The target is the Stage 0 sporulation protein A homolog from Eubacteriales.

Target sequence: MNIETNGGNNIIRILLIEDDNDLSMATAMAMGLEQRGYSVDAVYTGAAALETLEHERIDLILLDVMLPDIEGHELILQMRSDRVGYIGPIIFMSCLADSSNIVDAFRNGGNDYIVKPAKFEALVERIETNLAEQRQGKPMGKFWYKRFMIDHPKRVVYRAEDGIVKEKIPLSPTEYSLLKELTAHAGEVILYKQLYKRIWKLDDLGDVRTLMVHVSNLKRKLHLNGTDVISAIRGVGYLFQDL

Starting binder: SIAAFIRELGPNANAVFGDPDSPDIPSAELEDERRRGGTITLLILVRLTRDRFILWRVTFYDDGRWRVRQLAEFRR

A model of the two together, with the target as the first chain:
């Protein structure tokens, strides 16, 4: 049973794209996901998927590789296109387990791959992982904030307001990576060590003060009209808030 | 067919979110079917154990969409 909330976007909406060859199992999967608090919309064809994405917010897509009207990779290209603009995770589901199909799914813009039949808990874990990675800076499209827009495919940031792109904000590769991680955890404090580890990996022999210099430079470049979107929480870490 | 869909749904629902330790055989029963325009709405009672039931609404739209919604969960 879903609990009504006051928070607006806290119900995760999943689009299930699967033809009707195994409708009973697809229905059971949708039922299981509904019991976990997800809202599931399902479609039989790529065309219905594109129509849904043009008109409704969808937070994650479960895509069966085999659709009657369009190849999965072509569908992904259309979903990612400027016209449709879907930027969330896509998890492929297929009975085909060979390495070429798995590689093709990732090469064509998928975020994850599940071989059917899979245990339902494994599916739920993949969904949770992909939603968390979306928040942790593995975004695949353009993300709009109150005062800037991040073009992740091009790794470029622009000042932007009310949906209107303005001048480019020149970031170093390290500053871009920091912004990507911080915005993936908007509203959450990220510890100094955790942020350093994600940017420079586990083999760090260096100094966390290097992190502080890069964050300071990033903060200055994002500053506008007395507003800082990145705050230092003394002794703890950093916080991004879309202000 | 709807009969085949319902017959397979109990076992499939149990495989997805059921109780593998239960000795009961899971089942699904169609409680109501409505057709309005091109939309088909099914009320389906899914039994997972001898005393655990979930009532579902499954809707098929004429534009190729479908969705499910849990209406109630109860014990008898």
């Amino acid at each position: 049973m879903n609990i009504e909330t006051n928070g607006g976007n806290n119900i995760i909406r999943i689009l299930l794209i699967e033809d009707d060859n195994d409708l009973s199992m697809a229905t059971a999967m949708a039922m299981g996901l509904e019991q976990r608090g997800y809202s599931v919309d399902a479609v039989y064809t790529g065309a219905a998927a594109l129509e849904t994405l043009e008109h409704e917010r969808i937070d994650l897509i479960l895509l069966d590789v085999m659709l009657p009207d369009i190849e999965g990779h072509e569908l992904i290209l259309q979903m990612r296109s400027d016209r449709v603009g879907y930027i969330g995770p896509i998890i492929f589901m297929s009975c085909l387990a060979d390495s070429s199909n798995i590689v093709d799914a990732f090469r064509n813009g998928g975020n994850d791959y599940i071989v059917k039949p899979a245990k339902f808990e494994a599916l739920v874990e993949r969904i949770e992982t992909n939603l968390a990675e979306q928040r942790q800076g593995k975004p695949m499209g353009k993300f709009w904030y109150k005062r800037f827009m991040i073009d992740h495919p091009k790794r470029v940031v622009y000042r932007a307001e009310d949906g209107i792109v303005k001048e480019k904000i020149p970031l170093s590769p390290t500053e871009y990576s920091l912004l990507k991680e911080l915005t993936a955890h908007a509203g959450e404090v990220i510890l100094y060590k955790q942020l350093y580890k994600r940017i420079w990996k586990l083999d760090d022999l260096g100094d966390v003060r290097t992190l502080m210099v890069h964050v300071s430079n990033l903060k200055r470049k994002l500053h506008l009209n007395g507003t800082d979107v990145i705050s230092a929480i003394r002794g703890v870490g950093y916080l991004f808030q879309d202000l | 067919s709807i009969a085949a869909f319902i017959r397979e749904l109990g076992p499939n629902a149990n495989a997805v979110f059921g109780d593998p330790d239960s000795p009961d055989i899971p089942s699904a029963e169609l409680e109501d079917e409505r057709r309005r325009g091109g939309t088909i709405t099914l009320l389906i009672l899914v039994r997972l154990t001898r005393d655990r039931f979930i009532l579902w609404r499954v809707t098929f739209y004429d534009d190729g969409r479908w969705r499910v919604r849990q209406l109630a969960e109860f014990r008898r």

All structures and outcomes here were computed, and none was measured experimentally.

## Round 1: Positions 8 and 66

The binder's Glu8 went to Leu and Trp66 to Arg. Glu8 had sat near the target's like-charged Asp22, while Trp66 had covered a largely nonpolar patch including Leu23, Ala30, Ala42 and Tyr44. The pair was predicted to impair binding, and no reliable pose emerged. A charge on that patch was plausibly costly, though the edits were not separated.

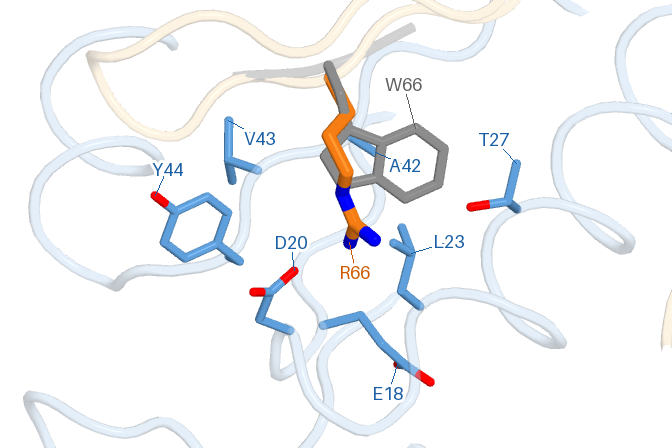
Trp66 to Arg near the target's Leu23, Ala42 and Tyr44, with the old side chain gray, the new one orange and target residues blue. The close-ups each come from a single predicted structure, whose polar contacts are dashed; the text follows the consensus of the predictions, so the two can differ.

## Round 2: Position 56

The binder's Trp56, which lay against the target's Met31, Glu34 and Gln35, went to Tyr. The variant's predicted grip was looser than the parent's. Its placement was uncertain, but in this setting the smaller ring may have covered too little surface.

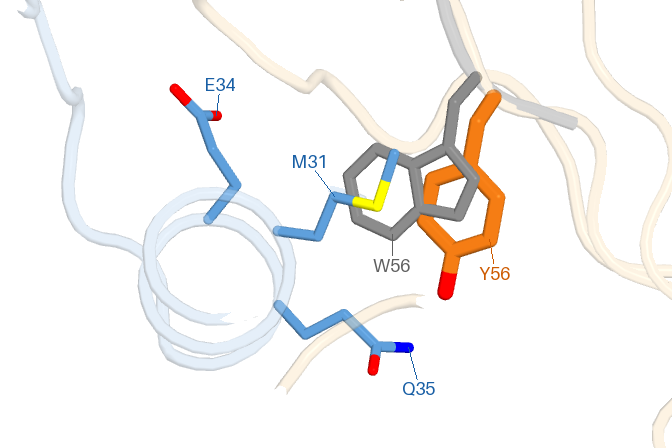
Trp56 to Tyr, overlaid on the parent's pose, with the target's Met31, Glu34 and Gln35.

## Round 3: Position 9

Leu9 to Met changed a residue in the binder's first helix that rested on the target's Thr27, Ala28 and Met31. The edit was computed to be unfavorable for binding and gave no convincing pose. Methionine is also hydrophobic, so leucine's branched, less flexible shape may be what mattered.

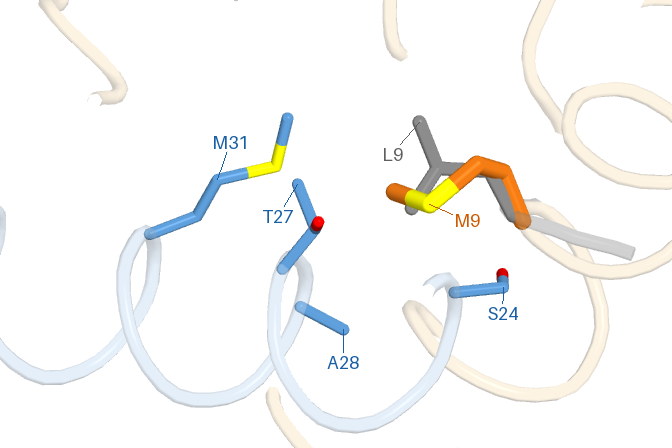
Leu9 to Met beside the target's Ser24, Thr27, Ala28 and Met31.

## Round 4: Positions 67 and 73

In the binder's fourth strand, Arg67 went to Ala and Glu73 to Asn. Arg67 had formed a salt bridge with the target's Asp41, whereas Glu73 only grazed its Gln35. Versus the parent, this variant was probably a much weaker binder. It could not be docked reliably. The missing salt bridge is the natural suspect, though either edit could have contributed.

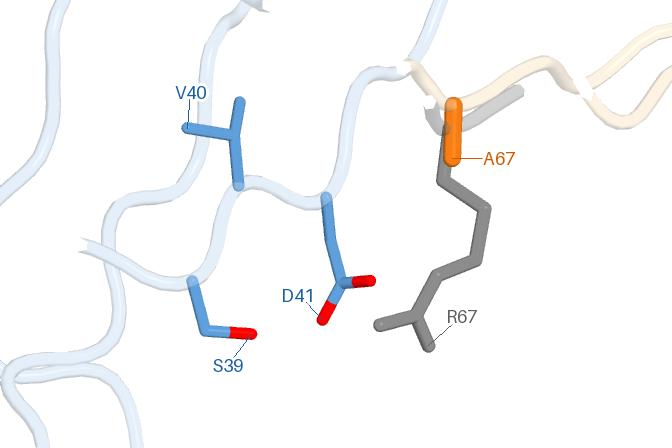
Arg67 to Ala, overlaid on the parent's pose, near the target's Ser39, Val40 and Asp41.

## Round 5: Positions 12 and 66

The binder's Asn12 went to Gln and Trp66 to Thr. Asn12 had hydrogen-bonded to the target's Ser24 and touched Met25, and Trp66 had covered the patch around Leu23. Adding both edits was expected to weaken binding greatly. No dependable pose remained. The longer amide may have missed Ser24, or the small, polar threonine may have left the patch bare.

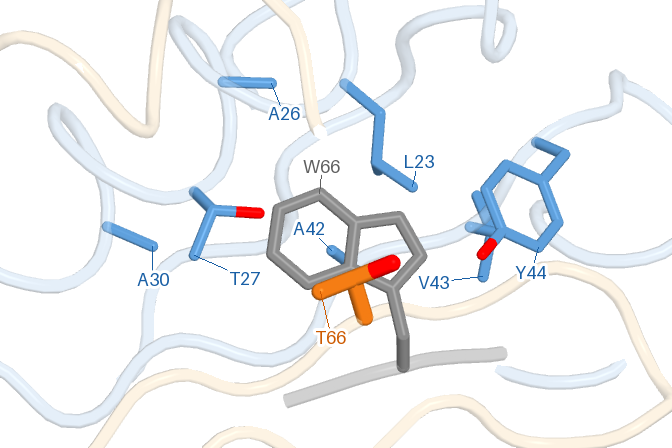
Trp66 to Thr, overlaid on the parent's pose, with the target's Leu23, Ala42 and Tyr44.

## Round 6: Position 56

Trp56 to Val replaced the binder's ring over the target's Met31, Glu34 and Gln35. This was predicted to impair binding severely, and the pose was unresolved. Valine fared worse than tyrosine had, suggesting that the position needs some reach, which an aromatic ring can supply.

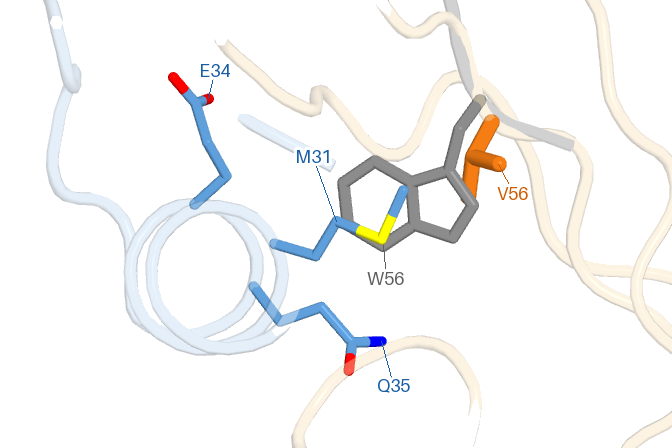
Trp56 to Val, overlaid on the parent's pose, facing the target's Met31, Glu34 and Gln35.

## Round 7: Position 52

Arg52, in the binder's third strand, went to Gln. It had only brushed the target's Gln35. The modelled grip was far looser than before, with no trustworthy pose. So marginal a contact does not explain the loss.

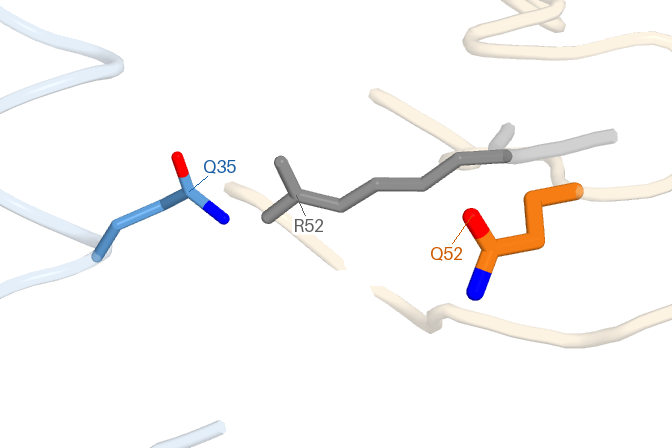
Arg52 to Gln, overlaid on the parent's pose, near the target's Gln35.

## Round 8: Position 17

The binder's Phe17, which lay across the target's Met31, Gly32 and Gln35, went to Pro. The edit was predicted to be strongly unfavorable, and the binder found no clear placement. Proline removed a ring suited to the flat surface over a glycine, and probably disturbed the binder's helix too.

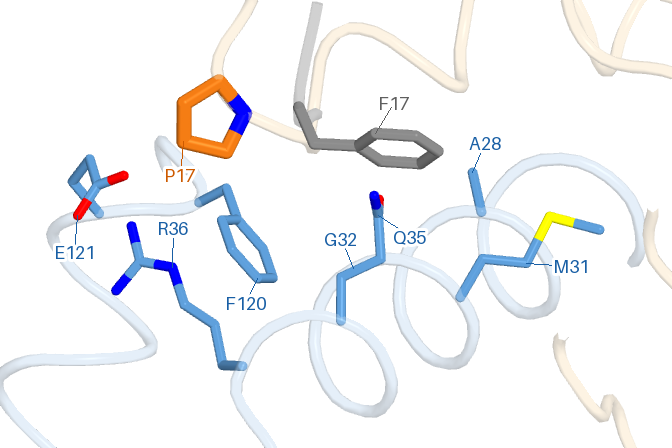
Phe17 to Pro opposite the target's Met31, Gly32 and Gln35.

## Round 9: Position 5

Phe5 to Pro altered the start of the same binder helix, where the ring had met the target's Leu23, Ser24 and Thr27. This variant was probably a weaker binder than the parent, and its pose was uncertain. Lost packing is a likely cause. Helices tolerate proline better near their start, perhaps explaining the smaller penalty than at position 17.

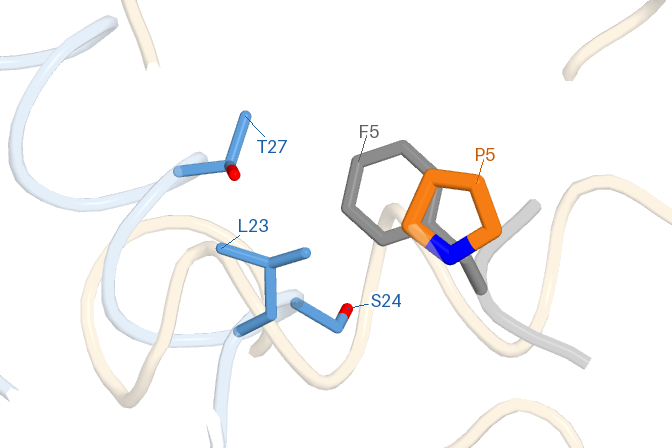
Phe5 to Pro, overlaid on the parent's pose, by the target's Leu23, Ser24 and Thr27.

## Round 10: Position 73

The binder's Glu73, which just reached the target's Gln35, went to His. The edit was expected to tighten binding, and the variant became the parent. His73 made no lasting target contact. Elsewhere, the binder's Glu8 no longer sat close to the target's Asp22, and Leu9 lost touch with Met31. Less repulsion from an acidic target may have helped, but the contacts offer no direct explanation.

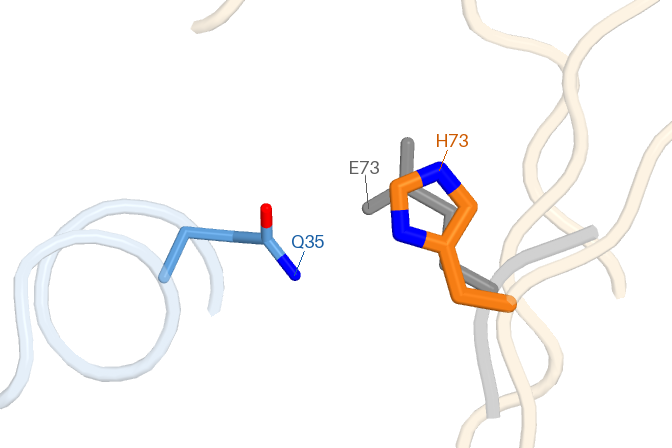
Glu73 to His near the target's Gln35.

## Round 11: Positions 9 and 70

The binder's Leu9 went to Tyr and Gln70 to Ser. In this parent, Leu9 lay on the target's Thr27 and Ala28, and Gln70 hydrogen-bonded to its Gln35. The combination was predicted to impair binding badly and yielded no credible pose. Tyrosine may have crowded the target's helix, or serine fallen short of Gln35.

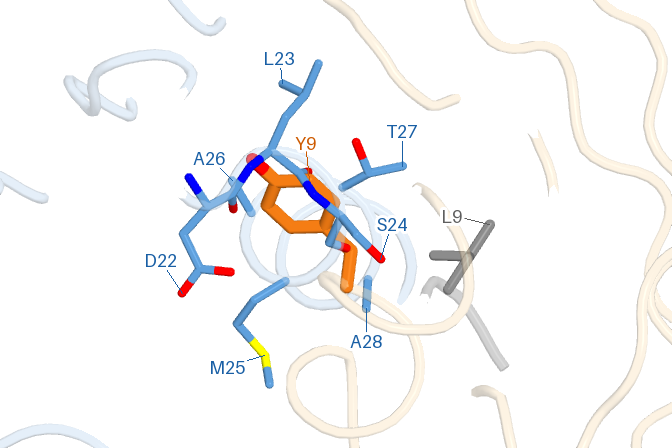
Leu9 to Tyr, overlaid on the parent's pose, against the target's Ser24, Thr27 and Ala28.

## Round 12: Position 66

Trp66 to Ile replaced the binder's ring on the Leu23 patch. The predicted grip was looser than the parent's. Ile66 kept the backbone hydrogen bond to the target's Ala42 and touched Leu23 and Tyr44, but no longer reached Leu16, Ala26, Thr27 or Ala30. The binder's Leu9 regained Met31, while Gln70 lost its bond to Gln35. In this parent, the lost packing apparently went uncompensated.

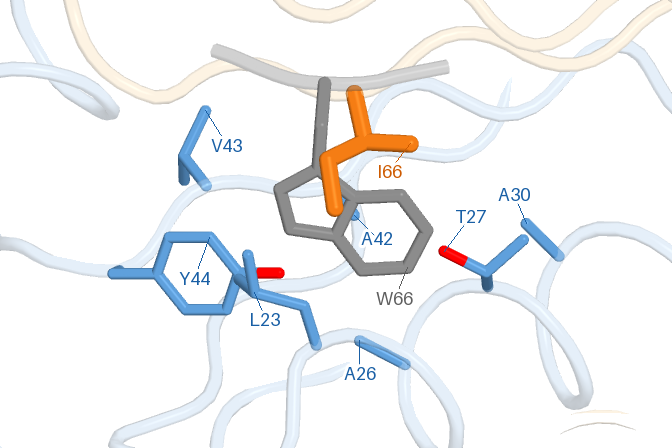
Trp66 to Ile among the target's Leu23, Thr27, Ala30, Ala42 and Tyr44.

## Round 13: Positions 13 and 63

The binder's Ala13 went to Leu and Asp63 to Asn. Ala13 had skimmed the target's Ala28, and Asp63, in a loop, had no steady partner. The pair was computed to favor binding and was carried forward. Leu13 now packed against Ala28, and Asn63 lightly touched the target's Ala48. Filling the space over a small alanine and shedding a negative charge could each have helped.

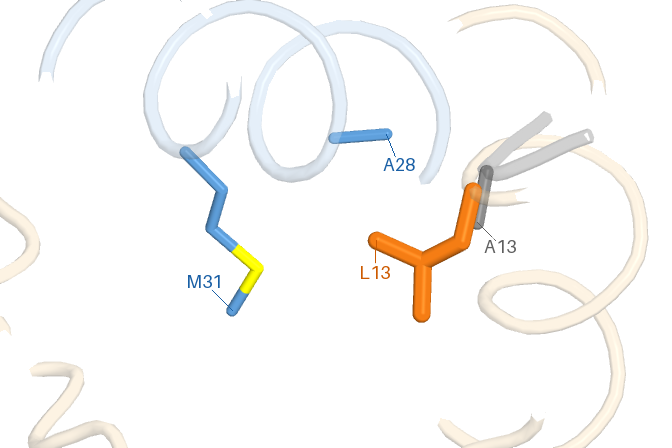
Ala13 to Leu beside the target's Ala28 and Met31.

## Round 14: Position 70

The binder's Gln70, hydrogen-bonded to the target's Gln35, went to Leu. Versus the parent, this was probably the stronger binder, and it was kept. Leu70 leaned on Gln35, while the binder's Ile54 and Trp56 lost contact with that residue. Packing against glutamine's methylene groups may be worth more than a hydrogen bond for which water competes.

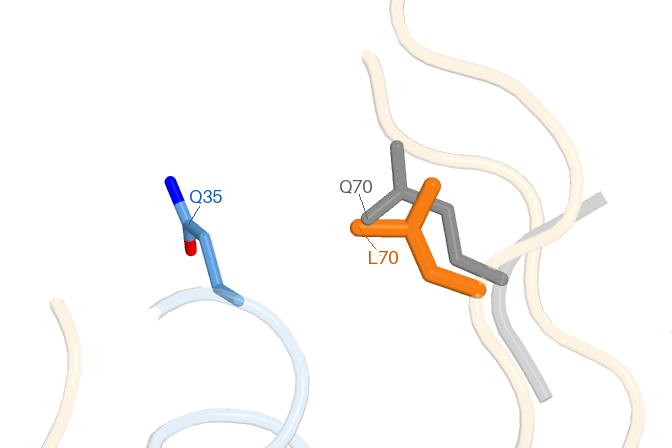
Gln70 to Leu against the target's Gln35.

## Round 15: Positions 56, 61 and 66

The binder's Trp56 went to Tyr, Tyr61 to Phe and Trp66 to Ile. Trp56 had touched the target's Met31 and Glu34, Tyr61 had no steady target contact, and Trp66 still covered the Leu23 patch. Together the edits were expected to tighten binding, and all were kept.

Tyr56 packed on Met31 and hydrogen-bonded to its backbone. Ile66 retained the Ala42 backbone bond and Tyr44 contact, while Phe61 stayed off the target. The binder's Leu9 and Ile44 picked up Met31, and Ile54 regained Gln35, although Phe60 left Leu23 and Gly64 lost its bond to Tyr44. Tyr56 and Ile66 had each scored worse alone in earlier parents. Shrinking both tryptophans may have let the sheet settle differently, but Phe61 and the intervening edits could also be responsible.

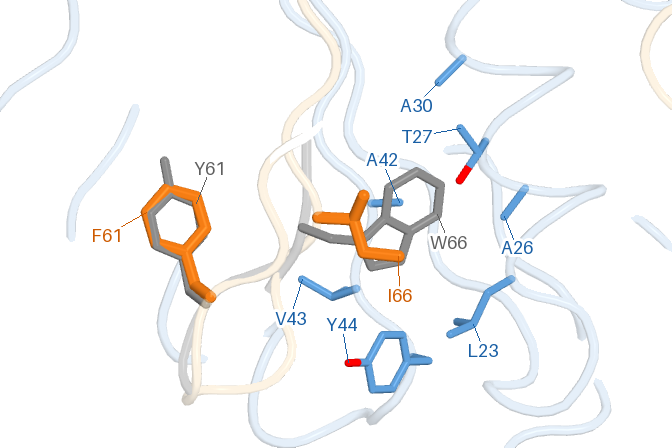
Trp66 to Ile and Tyr61 to Phe, with the target's Leu23, Ala42 and Tyr44.

## What the target wants

The best design came from round 15, with a confidently modelled interface and far stronger predicted binding than the start.

Final binder: SIAAFIRELGPNLNAVFGDPDSPDIPSAELEDERRRGGTITLLILVRLTRDRFILYRVTFFDNGRIRVRLLAHFRR

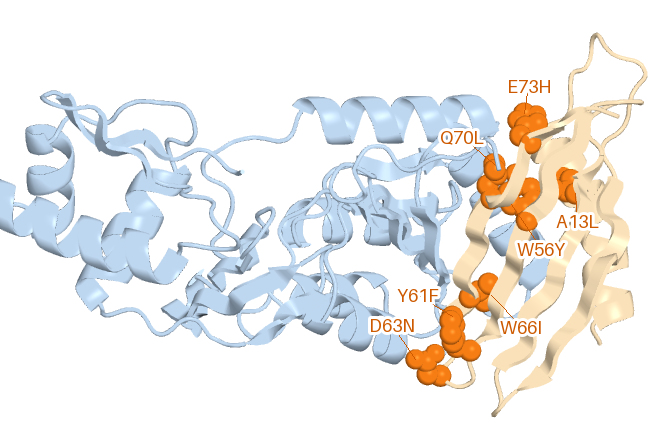
The final complex, with the target pale blue, the binder pale orange and side chains changed from the start as orange spheres.

The predictions favor hydrophobic cover for the target's helix from Leu23 to Gln35. The binder's Phe5, Leu9, Leu13, Val16 and Phe17 supplied it from one side, with Asn12 bonding to Ser24. From the sheet, Ile44, Val46, Tyr56 and Val68 gathered around the target's Met31, and Ile54 and Leu70 met its Gln35.

They also favor a strand paired with the target's own, through backbone bonds from the binder's Ile66 to Ala42 and Val68 to Val40. Positive side chains suit the acidic surface alongside: the binder's Arg65, Arg67 and Arg69 all formed salt bridges with the target's Asp41, with Arg65 also reaching Glu56 and Arg69 reaching Glu34.

The modelling argues against proline at the helix contacts, against replacing Leu9 or Arg52, and against a side chain as small as valine at 56. More tentatively, since these were paired edits, it discourages losing Arg67 or making 66 polar. It favors an aromatic at 56 and a hydrophobe at 66, with their sizes judged together and in the context of the rest of the binder.